User: The target is a PaaI family thioesterase from an Alphaproteobacteria bacterium: MSDAKNTNVPADFPAAFEISDPIDPLETLTGPFYMRTGGPIGEIYLLAEAKHCNTGGSIHGGLLMTMADMALCAACRDGLEGERAITVSLNSEFLSAGFEGDFIVAKAELTRRGRSMAFARCLITAGEKSILSASAVTKRVPRT
The starting antibody Fv, numbered sequentially along each chain, is: VH: EVQLVESGGGLVQPGGSLRLSCAASGFTLSLYPIHWVRQAPGKGLEWVAAINDALRLIYYADSVKGRFTISADTSKNTAYLQMNSLRAEDTAVYYCSRQGKNGGLIVWGQGTLVTVSS VL: DIQMTQSPSSLSASVGDRVTITCRASQDISNYLAWYQQKPGKAPKLLIYSASTLHSGVPSRFSGSRSGTDFTLTISSLQPEDFATYYCQQGYKWPVTFGQGTKVEIK

Reply: All structures and outcomes here come from computer predictions, with nothing measured in an assay.

User: VH L55, in CDR-H2, rests against target F17 and Y34. Might the L55T variant be expected to bind more poorly?

Reply: Yes, far poorer binding is expected, with no reliable binding mode. Threonine is shorter and more polar, so it probably covers those aromatic rings less well.

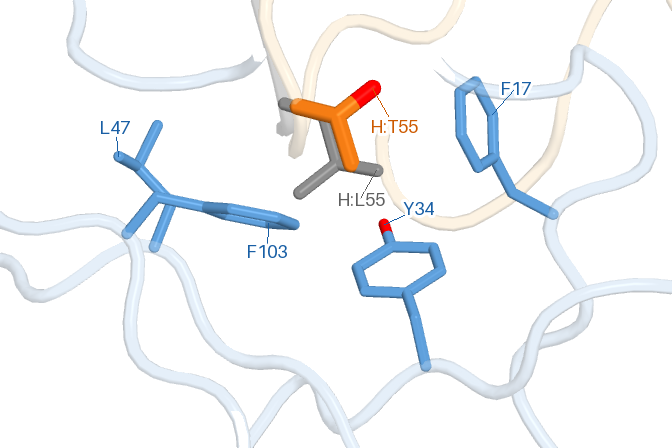
VH L55T overlaid on the starting pose near target F17 and Y34, with the old side chain gray, the new one orange and target residues blue. Each close-up shows one of several predicted models, with close polar atoms joined by dashes; some don't hold up in repeat predictions, and the text doesn't count them.

User: VH A54 touches target Y34, while VH I58 makes no consistent contact. Does A54F/I58L improve predicted binding?

Reply: No, it makes predicted binding much worse and leaves the docking uncertain. Phenylalanine may fit badly beside Y34, but either mutation could be responsible.

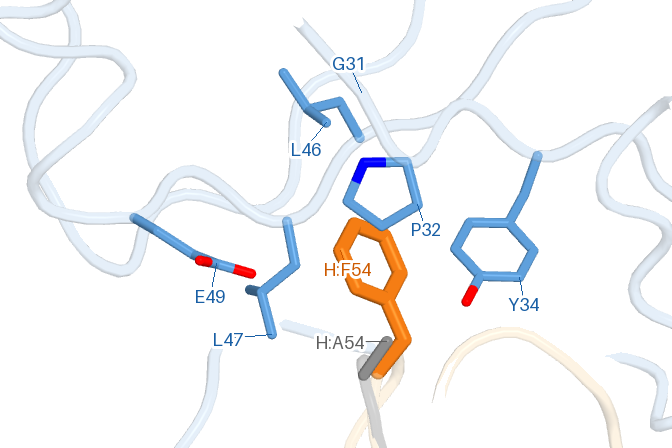
VH A54F overlaid on the starting pose near target P32, Y34 and E49.

User: VH R56 lies against target L47. Does R56W damage the modelled interface?

Reply: Yes, predicted binding suffers badly, and no dependable pose emerges. A rigid indole may be unable to follow the path of arginine's flexible chain along L47.

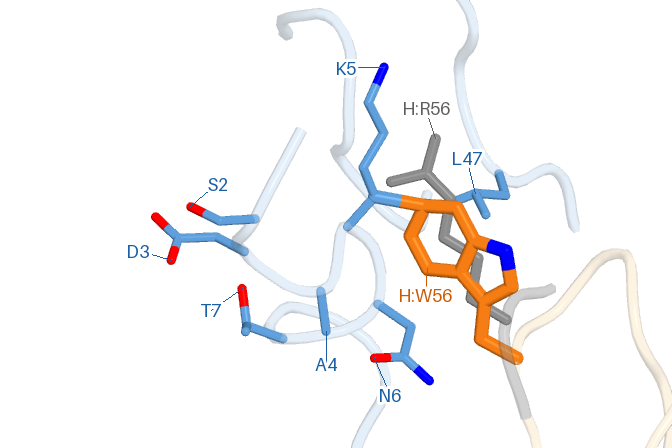
VH R56W with target L47 and residues S2 to T7.

User: VH N52 only grazes target F17 and Y34. Is N52R/R56N, which also replaces the arginine beside target L47, a predicted gain or loss?

Reply: Seemingly a large loss, with the binder's placement unresolved. Crowding at VH 52 or lost reach at VH 56 could each explain it.

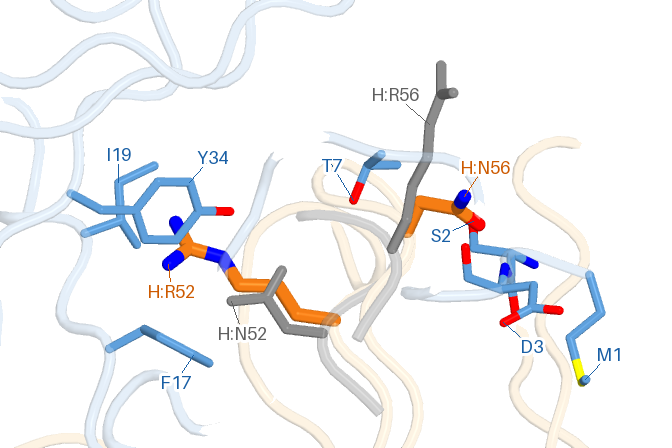
VH N52R/R56N overlaid on the starting pose near target F17, I19 and Y34.

User: VH Y59 hydrogen-bonds to the backbone of target A11. Quick check on Y59E: gain, loss, or wash?

Reply: A large predicted loss, without a trustworthy pose. Glutamate removes both the ring and the hydroxyl donor, and its charge may be unwelcome near target D12.

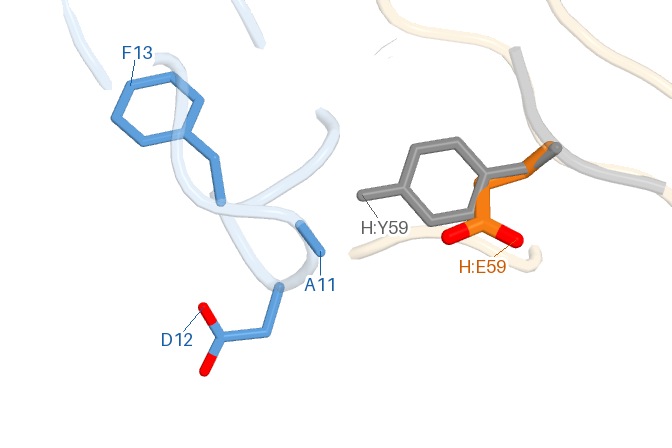
VH Y59E overlaid on the starting pose near target A11, D12 and F13.

User: In CDR-H1, VH L31 contacts target I19 and P32, and its backbone hydrogen-bonds to Y34. VH N102, in CDR-H3, has no steady partner. Might L31K/N102V be expected to bind more poorly?

Reply: Yes, much poorer binding is expected. The complex is too uncertain for contacts to show which mutation matters.

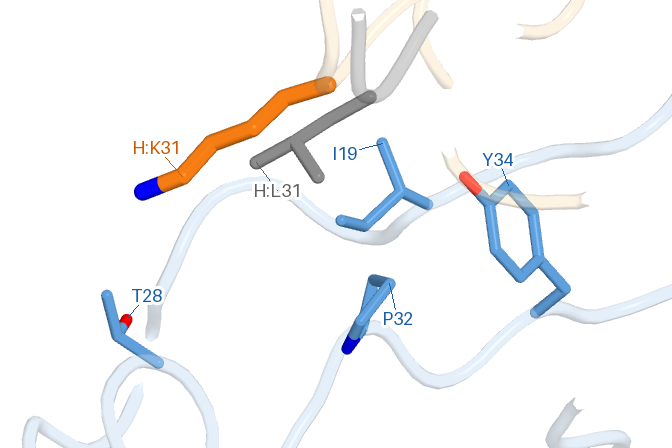
VH L31K overlaid on the starting pose near target I19, P32 and Y34.

User: VH L57 sits against target V9 and F17, and VH Y59 bonds to target A11. Should L57A/Y59D make the binder stick better?

Reply: No, predicted binding is far worse, with no convincing docked arrangement. Trimming a hydrophobic contact and swapping a ring for an acid could both contribute.

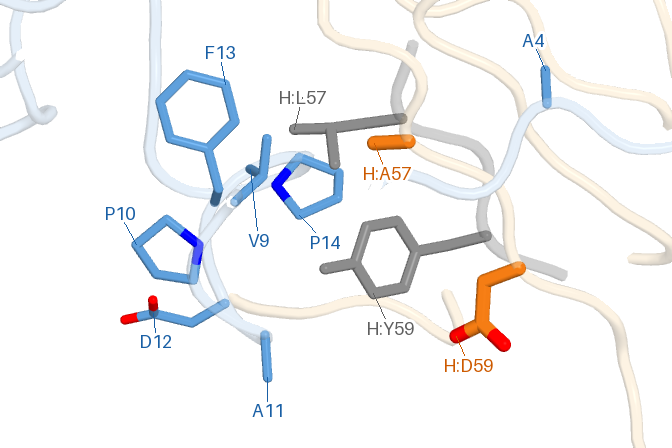
VH L57A/Y59D with target V9, A11, D12 and F13.

User: Does VH Y59P alone, replacing that same hydrogen-bonding tyrosine, damage the modelled interface?

Reply: Yes, predicted binding suffers heavily, and the pose is again unclear. Proline may distort the strand, but all three replacements so far remove tyrosine's ring and hydroxyl, suggesting a shared cause.

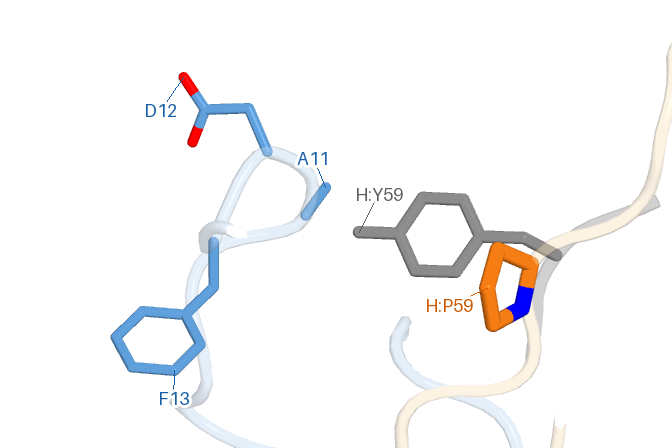
VH Y59P overlaid on the starting pose near target A11, D12 and F13.

User: Back at the leucine against target F17 and Y34, is VH L55V a predicted gain or loss?

Reply: Seemingly a large loss, with no settled binding mode. Valine is nonpolar yet fares like threonine, so leucine's reach and shape probably matter beyond simple hydrophobicity.

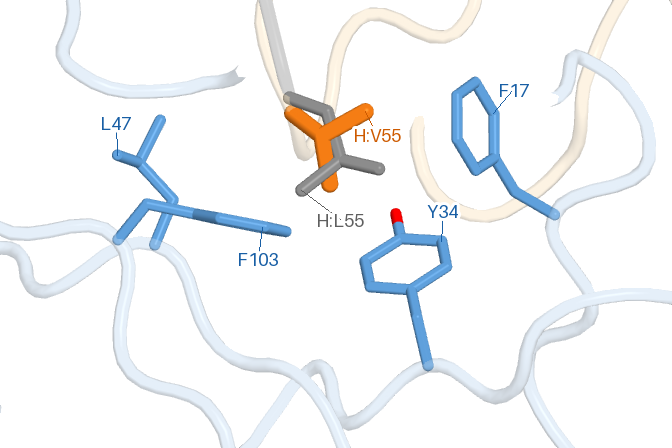
VH L55V overlaid on the starting pose near target F17, Y34 and F103.

User: VH L31 meets target I19, P32 and Y34, while VH L57 meets V9 and F17. L31M/L57W: gain, loss, or wash?

Reply: A large predicted loss, and the binder cannot be placed reliably. Tryptophan may be too bulky here, though methionine's share is unknown. The starting design remains the current lead.

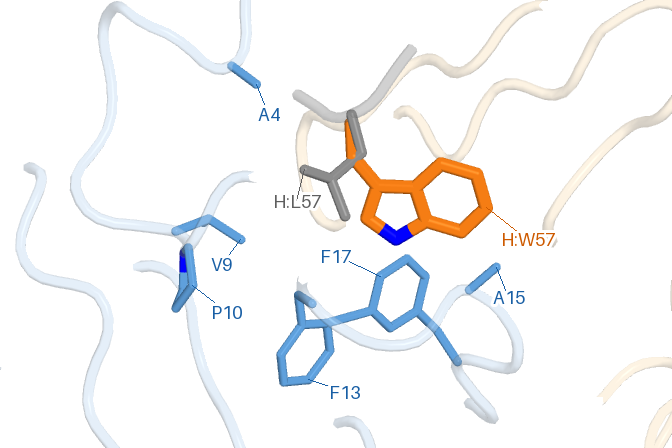
VH L57W overlaid on the starting pose near target V9, F13 and F17.

User: VH N52 brushes target F17 and Y34, and VH A54 touches Y34. Might N52F/A54Q be expected to bind more poorly?

Reply: No; it should bind better, and it becomes the current lead. VH F52 settles against both rings. VH Q54 keeps the Y34 contact, adds target P32 and hydrogen-bonds to target E49. Fuller nonpolar contact and the new bond may both help.

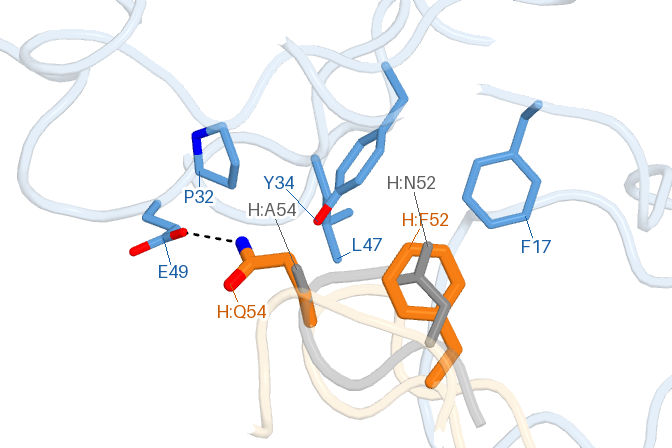
VH N52F/A54Q with target F17, P32, Y34 and E49.

User: VH F52 now contacts target F17 and Y34. Does F52V improve predicted binding?

Reply: Yes, it improves the prediction and is carried forward. Valine keeps F17 and gives up Y34, while VH L55 gains target F103 and VL W94 hydrogen-bonds to the backbone of target P14. A compact nonpolar side chain may let the surrounding loops seat better.

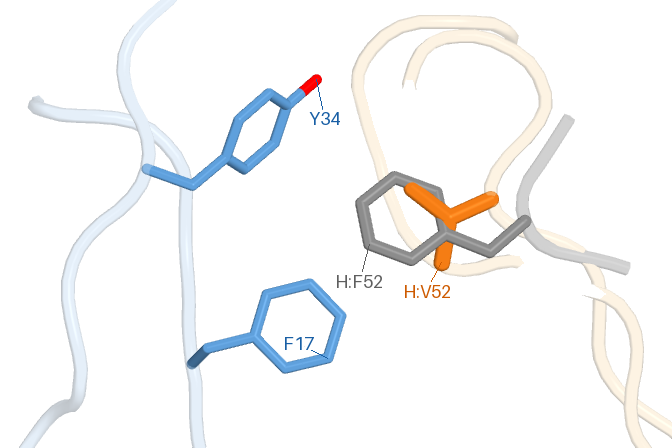
VH F52V with target F17 and Y34.

User: In the current lead, VH N102 hydrogen-bonds to target T37, and VL Y92, in CDR-L3, shares a backbone hydrogen bond with target A15. Does VH N102R/VL Y92D damage the modelled interface?

Reply: No, it likely benefits binding, and this design becomes the current lead. VL D92 keeps the backbone bond and adds a salt bridge to target R36. VL Y32 also gains R36, losing its packing with T37 and its bond to G38. VH R102 only skims target A16, E18, T37 and G38. The salt bridge is a plausible reason, but neither mutation is tested alone.

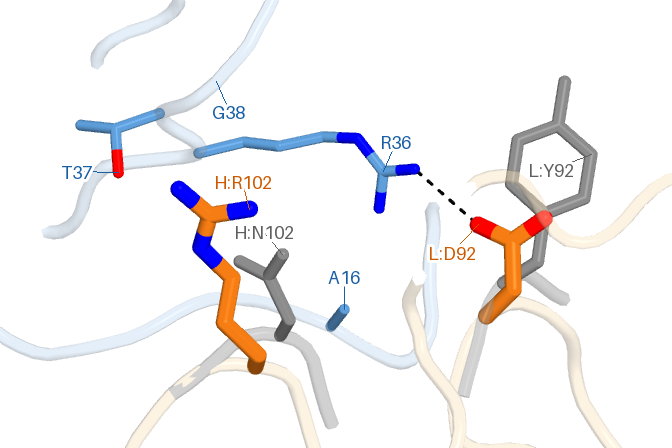
VH N102R/VL Y92D with target A16, R36, T37 and G38.

User: VH L55 now touches target F17, Y34 and F103, and VH L57 touches V9, F13 and F103. Is L55W/L57K a predicted gain or loss?

Reply: Seemingly a large loss. VH W55 additionally reaches target V9, F13 and L47, while VH K57 contacts A4 and V9 and bonds to the V9 backbone. VH R102 and G103 also gain backbone hydrogen bonds. However, the VH Q54 bond to E49, the VH R56 contact with L47 and the VL D92 salt bridge all disappear. The pair probably shifts the binder, trading useful interactions for less valuable ones.

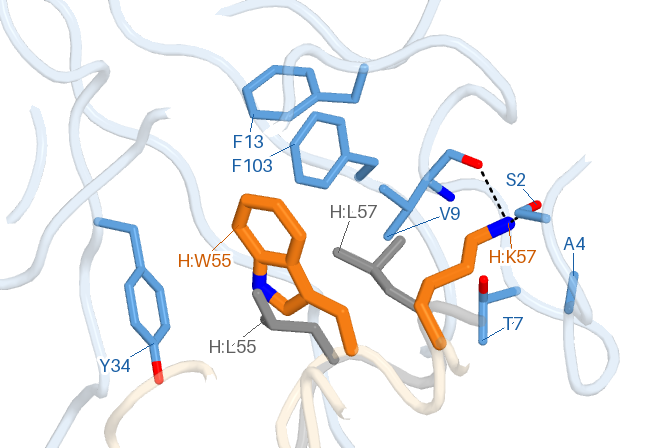
VH L55W/L57K with target V9, F13, Y34 and F103.

User: VH L55 sits among those aromatic rings, while VH Y59 now only grazes target D3, V9 and F13. L55R/Y59W: gain, loss, or wash?

Reply: A large predicted loss, with no credible pose. Putting a charge into the aromatic patch is a likely cost, although tryptophan could contribute too.

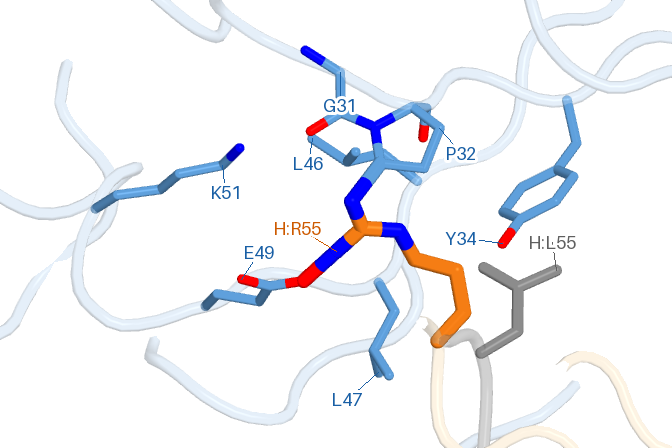
VH L55R overlaid on the earlier design's pose near target Y34, L47 and E49.

User: VH S30 lightly touches target Y34, and VH L31 contacts I19 and P32 with a backbone bond to Y34. Might S30T/L31R be expected to bind more poorly?

Reply: No; predicted binding is similar, so the current lead stays. VH T30 makes no lasting contact, while VH R31 retains all of leucine's interactions. Arginine's aliphatic stem can probably stand in for leucine, and the backbone bond needs no particular side chain. This also cautions against blaming charge alone for the L31K/N102V result.

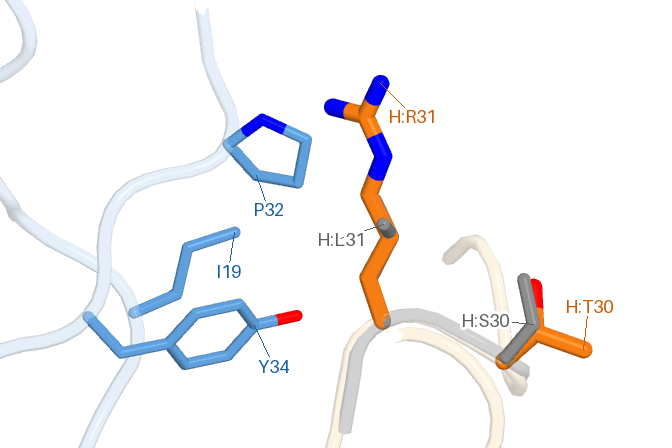
VH S30T/L31R with target I19, P32 and Y34.

User: Which design is best overall?

Reply: It carries VH N52V/A54Q/N102R and VL Y92D, and is predicted to bind far better than the start, with a confidently modelled interface. Its sequence is: VH: EVQLVESGGGLVQPGGSLRLSCAASGFTLSLYPIHWVRQAPGKGLEWVAAIVDQLRLIYYADSVKGRFTISADTSKNTAYLQMNSLRAEDTAVYYCSRQGKRGGLIVWGQGTLVTVSS VL: DIQMTQSPSSLSASVGDRVTITCRASQDISNYLAWYQQKPGKAPKLLIYSASTLHSGVPSRFSGSRSGTDFTLTISSLQPEDFATYYCQQGDKWPVTFGQGTKVEIK

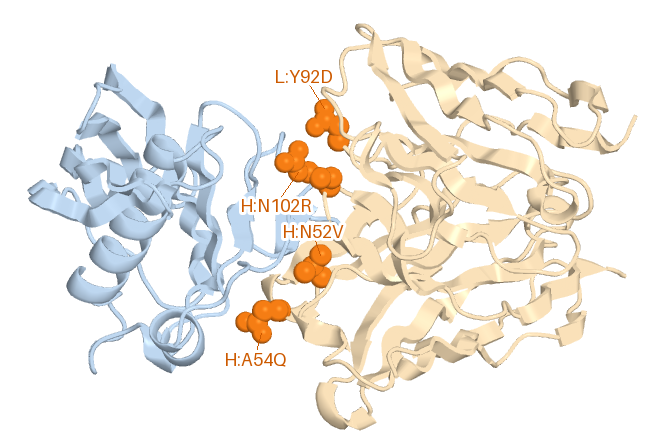
The final complex, with the target pale blue, the binder pale orange and side chains that differ from the start as orange spheres.

User: What does this target want from a binder?

Reply: The predictions favor closely fitted nonpolar side chains on the target's F17, Y34 and F103 patch. That means leucine at VH 55 and valine over phenylalanine at VH 52, with VH L57 covering target V9, F13 and F103 and VH R56 lying along L47. VH 31 covers target I19 and P32, apparently with either leucine or arginine.

Around that core, they favor polar partners: glutamine at VH 54 for target E49 and aspartate at VL 92 for target R36, though each arrives with another mutation. VH Q99 and VL G91, D92 and W94 hydrogen-bond to the target backbone from P14 to F17.

They disfavor shortening VH L55, putting tryptophan at VH 56, and replacing VH Y59 with glutamate or proline, although that tyrosine's light final contacts do not explain its sensitivity. Paired mutations also suggest avoiding bulk or charge at VH 55 and 57, where extra contacts can come at the expense of the surrounding polar bonds.